# Editing a minibinder against an HTH arsR-type domain-containing protein from Planctomycetota

Target sequence: MAKAGRAAFREQAQGFGLLSDPTRLGILSLLAKGPKNVTALCQALGLKQPTVSHHLGLLRMGRLVVGTRQGKAVVYTTDRASLKALASALGKMMPK

Starting binder: PTLTDQLDRAAEITLNKAKRQHAYVQKNPDDLTAIVKLFKLYAGYLKLAQMAEEQEKREAANQ

Structure prediction before any mutation:
Amino acid sequence: MAKAGRAAFREQAQGFGLLSDPTRLGILSLLAKGPKNVTALCQALGLKQPTVSHHLGLLRMGRLVVGTRQGKAVVYTTDRASLKALASALGKMMPK
Amino acid sequence: PTLTDQLDRAAEITLNKAKRQHAYVQKNPDDLTAIVKLFKLYAGYLKLAQMAEEQEKREAANQ
Repeated sequence: MAKAGRAAFREQAQGFGLLSDPTRLGILSLLAKGPKNVTALCQALGLKQPTVSHHLGLLRMGRLVVGTRQGKAVVYTTDRASLKALASALGKMMPK
Repeated sequence: PTLTDQLDRAAEITLNKAKRQHAYVQKNPDDLTAIVKLFKLYAGYLKLAQMAEEQEKREAANQ
């Protein structure tokens, strides 16, 4: 990998900001396996609810997750269309 | 090899894994777990590339 290639992808890291955070990637990994509420995410990640709720808010604003009311709880899932679109776009962004 | 060179090699290895994962995702576009694995590999590549750039600046500053 050439030095110029690294410089070109610094801008992409900034634009990839929602997915450059390990906690947000962890949330997405868990939700890709099936729907979960905030309590389940907190338990799986070993994190407190305010922290997980903050990251869920960012992911929801970025349209990568969807919250749906199921009874008294909100259940989160990944936004399949948005994840697929981003995966397709990465093919154009990765260096040859 | 310098530490910069080692980070560049690690970034290259991770990028190649991301490229292979992307090929799998293209054939399996409904596999959400595989899509998120691709995101993790790409994020790892970007972090290693950033670390290599920062390390190169430190090495240049020490000359």

All structures and binding effects described here come from computation, not from experiment.

## L32I/V36F

Does L32I/V36F compromise binding?

Prediction: Yes, severely. In the starting binder, which is the first working design, L32 rests against target A32 and R80, and V36 against target L28 and S29. With both helix 2 positions edited, the binder has no reliable placement. Phenylalanine may be too bulky for valine's spot, though the branched isoleucine could also be responsible.

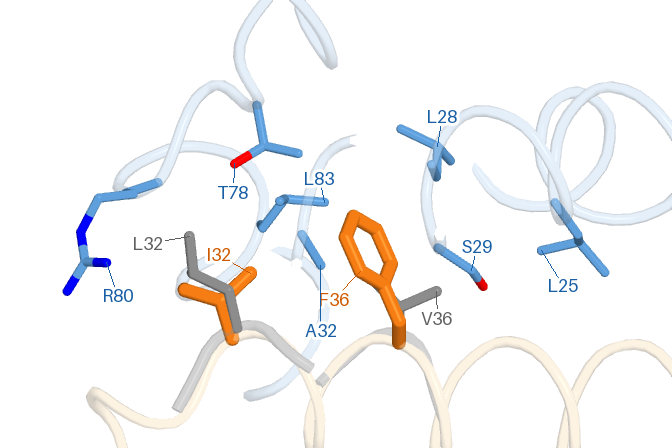
Binder edits L32I/V36F near target L28, S29, A32 and R80, with old side chains in gray, new ones in orange and target residues in blue. Here and below, any dashes link polar atoms that lie close in one sampled model; the text counts only contacts that most of the models share.

## K19L/P29S

True or false: K19L/P29S would cost the binder some of its grip?

Prediction: True, much of it. Binder K19, in helix 1, hydrogen-bonds to the backbone of target P95 and K96, while loop residue P29 only grazes target K84. This candidate cannot be placed with confidence. Leucine's side chain cannot make those hydrogen bonds, and serine may loosen the loop, so either edit could contribute.

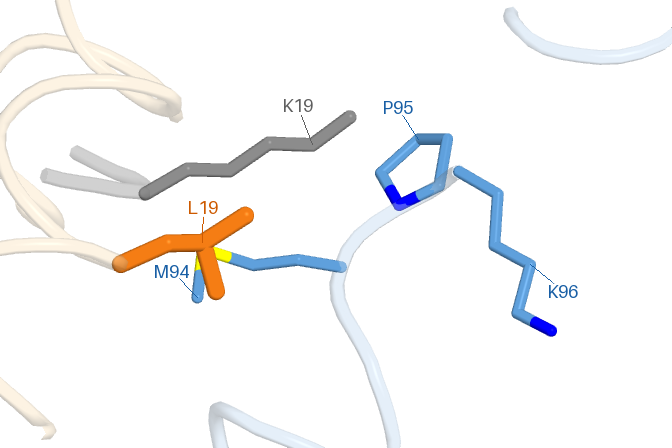
K19L near target M94, P95 and K96, with the candidate laid onto the working design's pose.

## A18K

Is A18K likely to make the binder stickier?

Prediction: No, far less sticky. Binder A18, in helix 1, just brushes target M94, and with lysine there the binding arrangement becomes uncertain. A long, charged side chain probably fits poorly beside this hydrophobic part of the target.

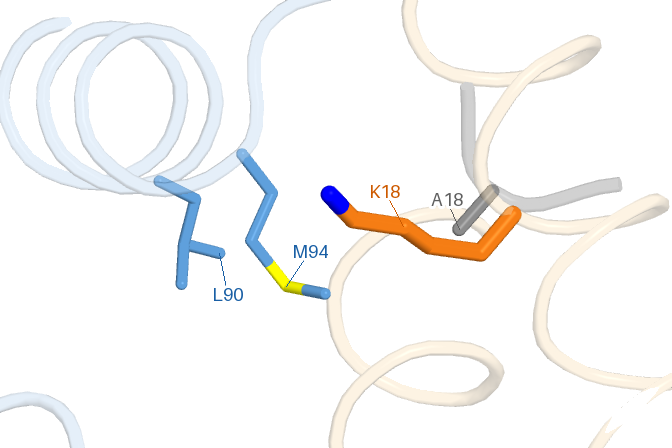
A18K beside target L90 and M94.

## K57A

Does K57A weaken binding?

Prediction: No, binding stays about the same. Binder K57, late in helix 2, lies near another positive charge, target R10. Alanine removes that pairing and makes no lasting contact, which suggests the repulsion matters little. The working design keeps K57.

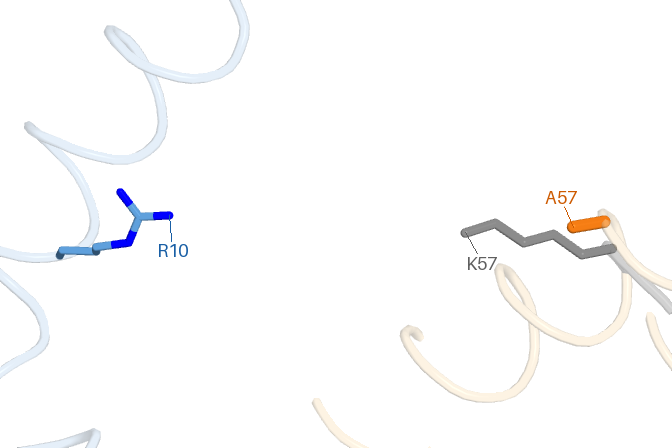
K57A near target R10.

## F39W

True or false: F39W would take away some binding?

Prediction: True, and the loss is large. Binder F39 reaches from helix 2 into a hydrophobic pocket formed by target L19, L83, L86, A87 and L90. The tryptophan candidate finds no dependable pose. Tryptophan is also aromatic, but its double ring probably needs more room than the pocket offers.

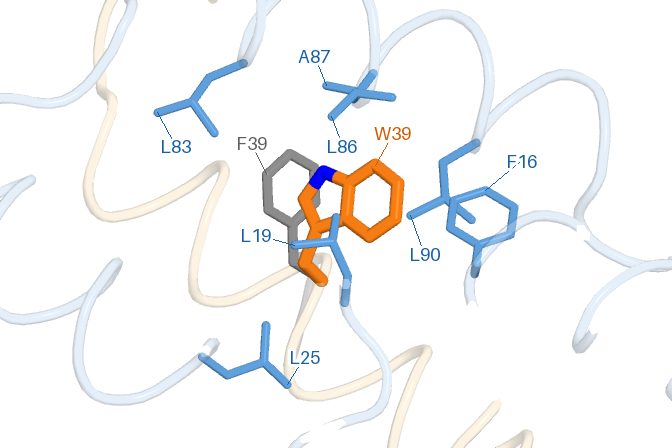
F39W among target F16, L19, L25, L83, L86, A87 and L90.

## L15I/F39M

Is L15I/F39M likely to tighten the binder's hold?

Prediction: No, the hold is roughly unchanged. In binder helix 1, I15 lies against target M94 and P95, just as leucine does. Binder M39 keeps target L19, L83 and L86 but gives up A87 and L90. The pocket seems to accept a flexible hydrophobic side chain in place of a ring. Neither edit is kept.

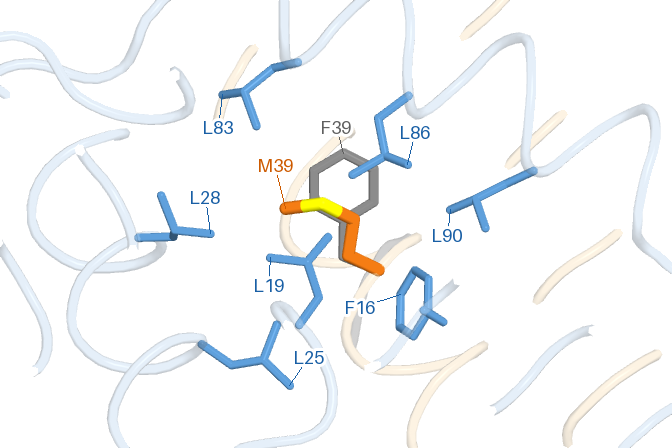
F39M among target F16, L19, L83, L86 and L90.

## L15W/A18S

Does L15W/A18S compromise binding?

Prediction: Yes, badly. Binder L15 normally covers target M94 and P95, with A18 at the edge of M94, but this candidate has no trustworthy placement. Tryptophan may crowd the patch, while serine is more polar than alanine and less favorable in a helix. Their effects cannot be separated.

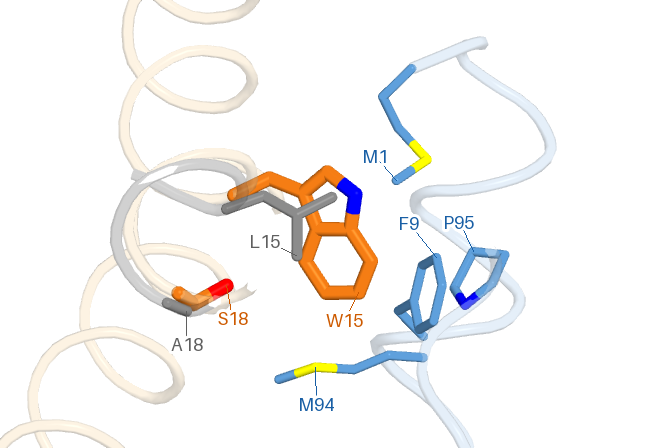
L15W/A18S with target M1, F9, M94 and P95.

## A11Y/V25M

True or false: A11Y/V25M would cost the binder some affinity?

Prediction: True, affinity drops. In helix 1, binder A11 has no persistent target contact and V25 only skims target A87. Enlarging both leaves the pose uncertain. The original contacts are too sparse to explain the loss.

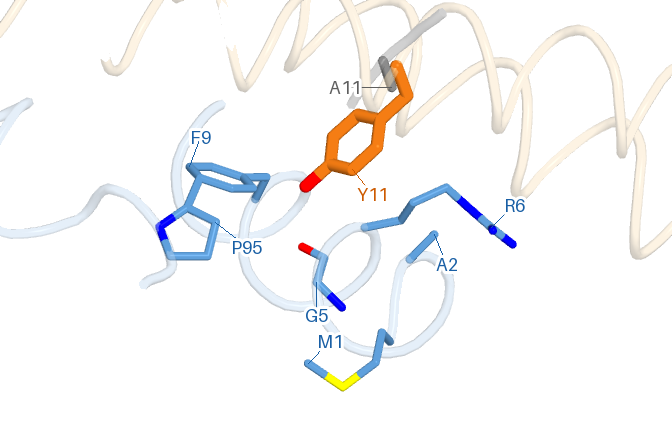
A11Y near target M1, A2, G5, R6, F9 and P95.

## K40E

Is K40E likely to make the binder stickier?

Prediction: Yes, far stickier. Binder K40, in helix 2, leans on target L25 and hydrogen-bonds to target S29. Glutamate keeps the L25 contact and loses the hydrogen bond, while binder D8 now also fits against target R6.

These contacts alone do not account for so large a gain. The target is rich in lysine and arginine, so replacing a positive charge with a negative one may improve the overall attraction, even without a salt bridge from E40. The K40E candidate becomes the working design.

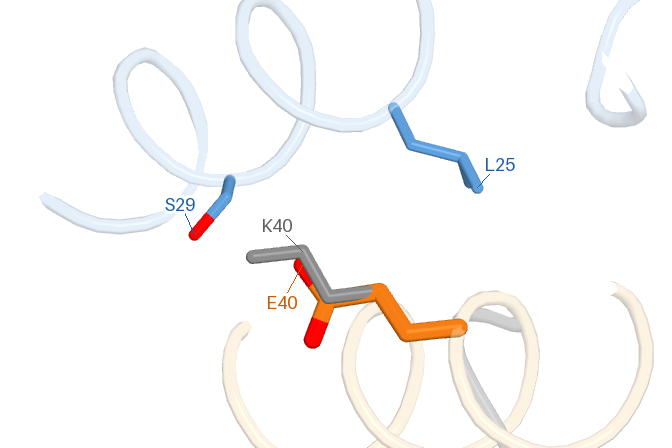
K40E beside target L25 and S29.

## Y42F/Q50R

Does Y42F/Q50R impair binding?

Prediction: No, binding is essentially intact. Binder Y42, in helix 2, hydrogen-bonds to target Q12 and sits against target F16, L90 and M94. Phenylalanine loses Q12 but keeps the hydrophobic partners. Further along the helix, binder Q50 touches target F9, whereas R50 finds no regular partner. The ring at position 42 appears to matter more than its hydroxyl. Neither edit is carried forward.

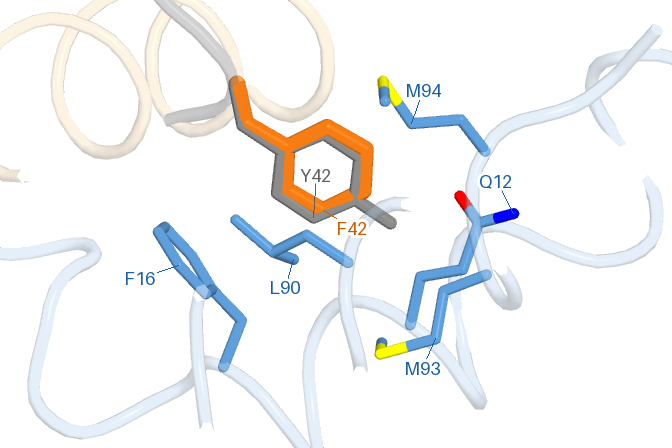
Y42F among target Q12, F16, L90, M93 and M94.

## A49I

True or false: A49I would reduce binding?

Prediction: True, sharply. Binder A49, in helix 2, fits against target R6 and F9, whereas isoleucine meets R6 and R10. Binder Y42 gains target A13 but loses its hydrogen bond to target Q12. Binder L46 also loses that glutamine, and binder Y45 parts from target P95. These scattered changes suggest that the larger, branched side chain disturbs how the helix is seated.

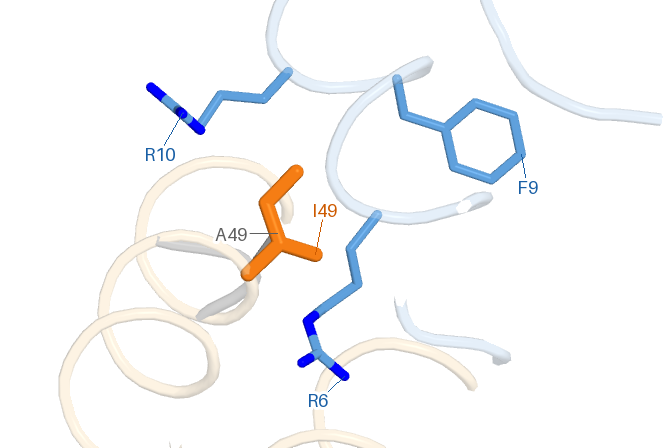
A49I beside target R6, F9 and R10.

## F39R

Is F39R likely to strengthen the binder's grip?

Prediction: No, the grip is much weaker. In the working design, binder F39 is surrounded by target F16, L19, L83, L86, A87 and L90. With arginine, no convincing pose emerges. The likely cause is the cost of burying a charge among side chains that cannot compensate for it.

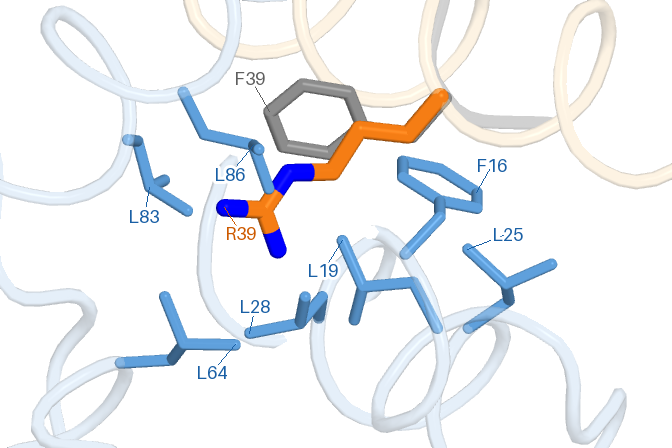
F39R near target F16, L19, L83 and L86, with the candidate laid onto the working design's pose.

## L32W/A49G

Does L32W/A49G compromise binding?

Prediction: Yes, heavily. Binder W32 keeps leucine's partners, target A32 and R80, and adds target K84, which binder I35 loses. Binder G49 only grazes target R6 and F9, where alanine sits snugly. Target F9 also trades contact with binder E53 for contact with binder Y45. Tryptophan may displace its neighbor, and glycine may destabilize helix 2, but neither is tested alone.

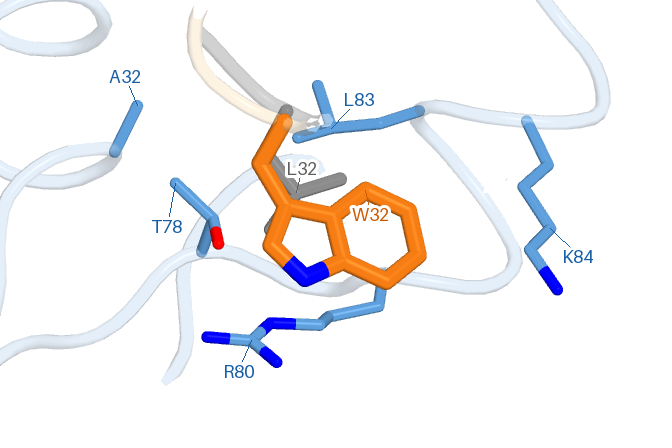
L32W near target A32, T78, R80, L83 and K84.

## T33Y

True or false: T33Y would give up some affinity?

Prediction: True, a great deal. Binder T33, early in helix 2, makes only light contact with target A32 and K33, and tyrosine presses against both. Far away, binder D8 loses its close fit against target R6, and binder K57 moves from target R10. The ring may tilt the binder, a reminder that more local contact need not mean a better interface.

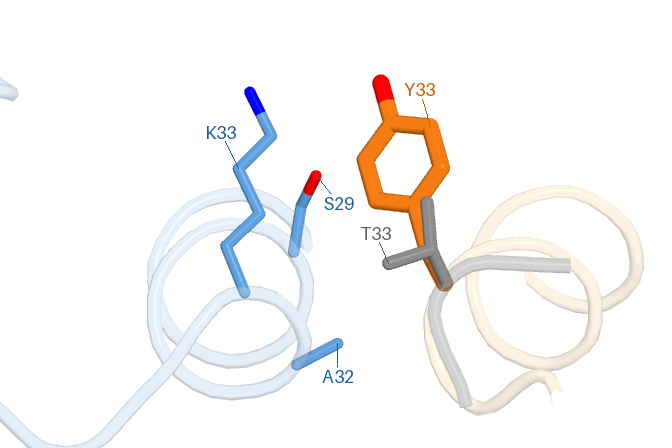
T33Y beside target S29, A32 and K33.

## D30Q/E56Y

Is D30Q/E56Y likely to make the binder stickier?

Prediction: No, much less sticky. Binder D30, in the loop, forms a salt bridge with target K84. Binder E56, late in helix 2, forms salt bridges with target K3 and R6. Neither replacement is charged, and the candidate's placement becomes unreliable. This fits a preference for acidic partners, without showing which site matters more.

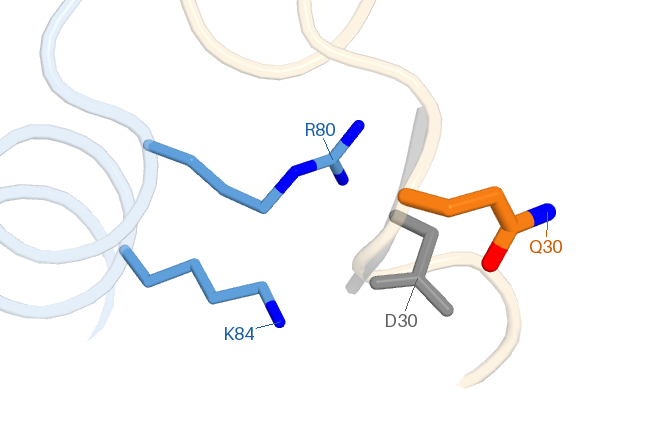
D30Q near target R80 and K84.

## E12Q/F39L

Does E12Q/F39L undermine binding?

Prediction: No, it strengthens it. Binder E12, in helix 1, touches target M1, while its glutamine replacement has no stable contact. Binder L39 keeps target L19, L83, L86 and A87 but no longer reaches F16 or L90.

The pose also shifts. Binder V36 gains target A32, Y42 gains target G91, and Y45 gains target M94. Meanwhile, binder D8 loses target R6, salt bridge included, and binder H22 no longer rests on target G91. The smaller leucine may let helix 2 settle more comfortably, although E12Q could share the credit. Both edits join K40E in the working design.

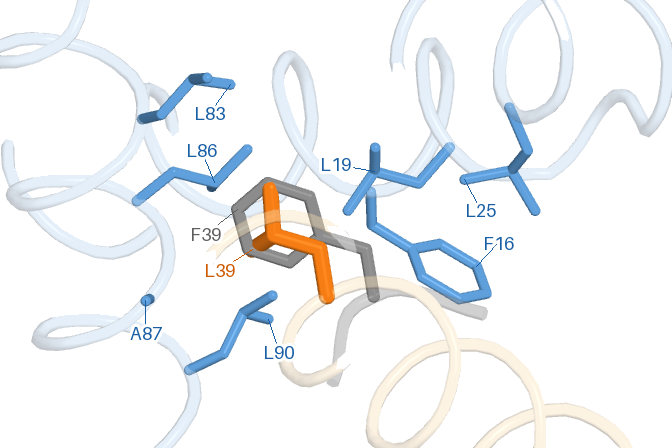
F39L among target F16, L19, L25, L83, L86, A87 and L90.

## L39E/E40L

True or false: L39E/E40L would cost the binder some binding?

Prediction: True, the cost is steep. Binder L39 occupies the pocket of target L19, L83, L86 and A87, and E40 lies against target L25. Exchanging them leaves no credible pose, despite the same net charge. The swap probably buries a carboxylate, and it also removes glutamate from a position where it helps. Neither edit is kept.

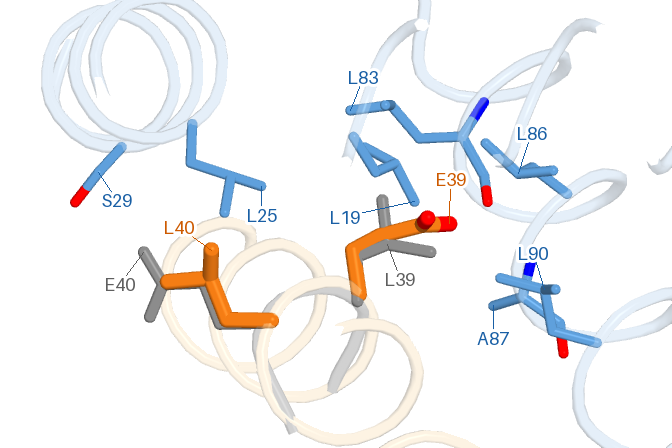
L39E/E40L near target L19, L25, S29, L83 and L86, with the candidate laid onto the working design's pose.

## The final design

The best design carries E12Q/F39L/K40E. It is predicted to bind far better than the starting binder, and its interface is modelled with confidence.

Final binder: PTLTDQLDRAAQITLNKAKRQHAYVQKNPDDLTAIVKLLELYAGYLKLAQMAEEQEKREAANQ

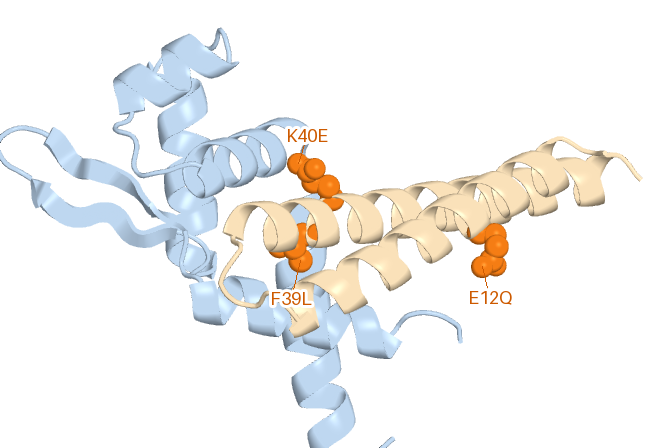
The final complex, with the target in pale blue, the binder in pale orange and the side chains changed by E12Q/F39L/K40E as orange spheres.

## What this target wants from a binder

The predictions favor a hydrophobic face on binder helix 2, centered on position 39 in the pocket of target L19, L83, L86 and A87. Leucine occupies it in the best design, and phenylalanine and methionine also appear to fit. Tryptophan and charged residues fare poorly.

Around the pocket, the favored design keeps aliphatic binder residues L32, I35, V36 and L38 against target L28, A32, L83 and A87. Binder Y42, Y45 and L46 cover target F16, L90, M94 and P95, with either tyrosine or phenylalanine apparently acceptable at 42. From helix 1, a medium-sized hydrophobic residue at 15 meets target M94 and P95, and K19 hydrogen-bonds to the backbone of the target's tail.

Beside the hydrophobic face, the predictions favor glutamate over lysine at binder position 40, the largest gain traced to a single edit. They also support keeping binder D30, which pairs with target R80 in the final model, and E56, although these are only tested together. Finally, they argue against adding bulk at binder positions 18, 33 and 49, where the original small side chains do much better than the larger ones tried.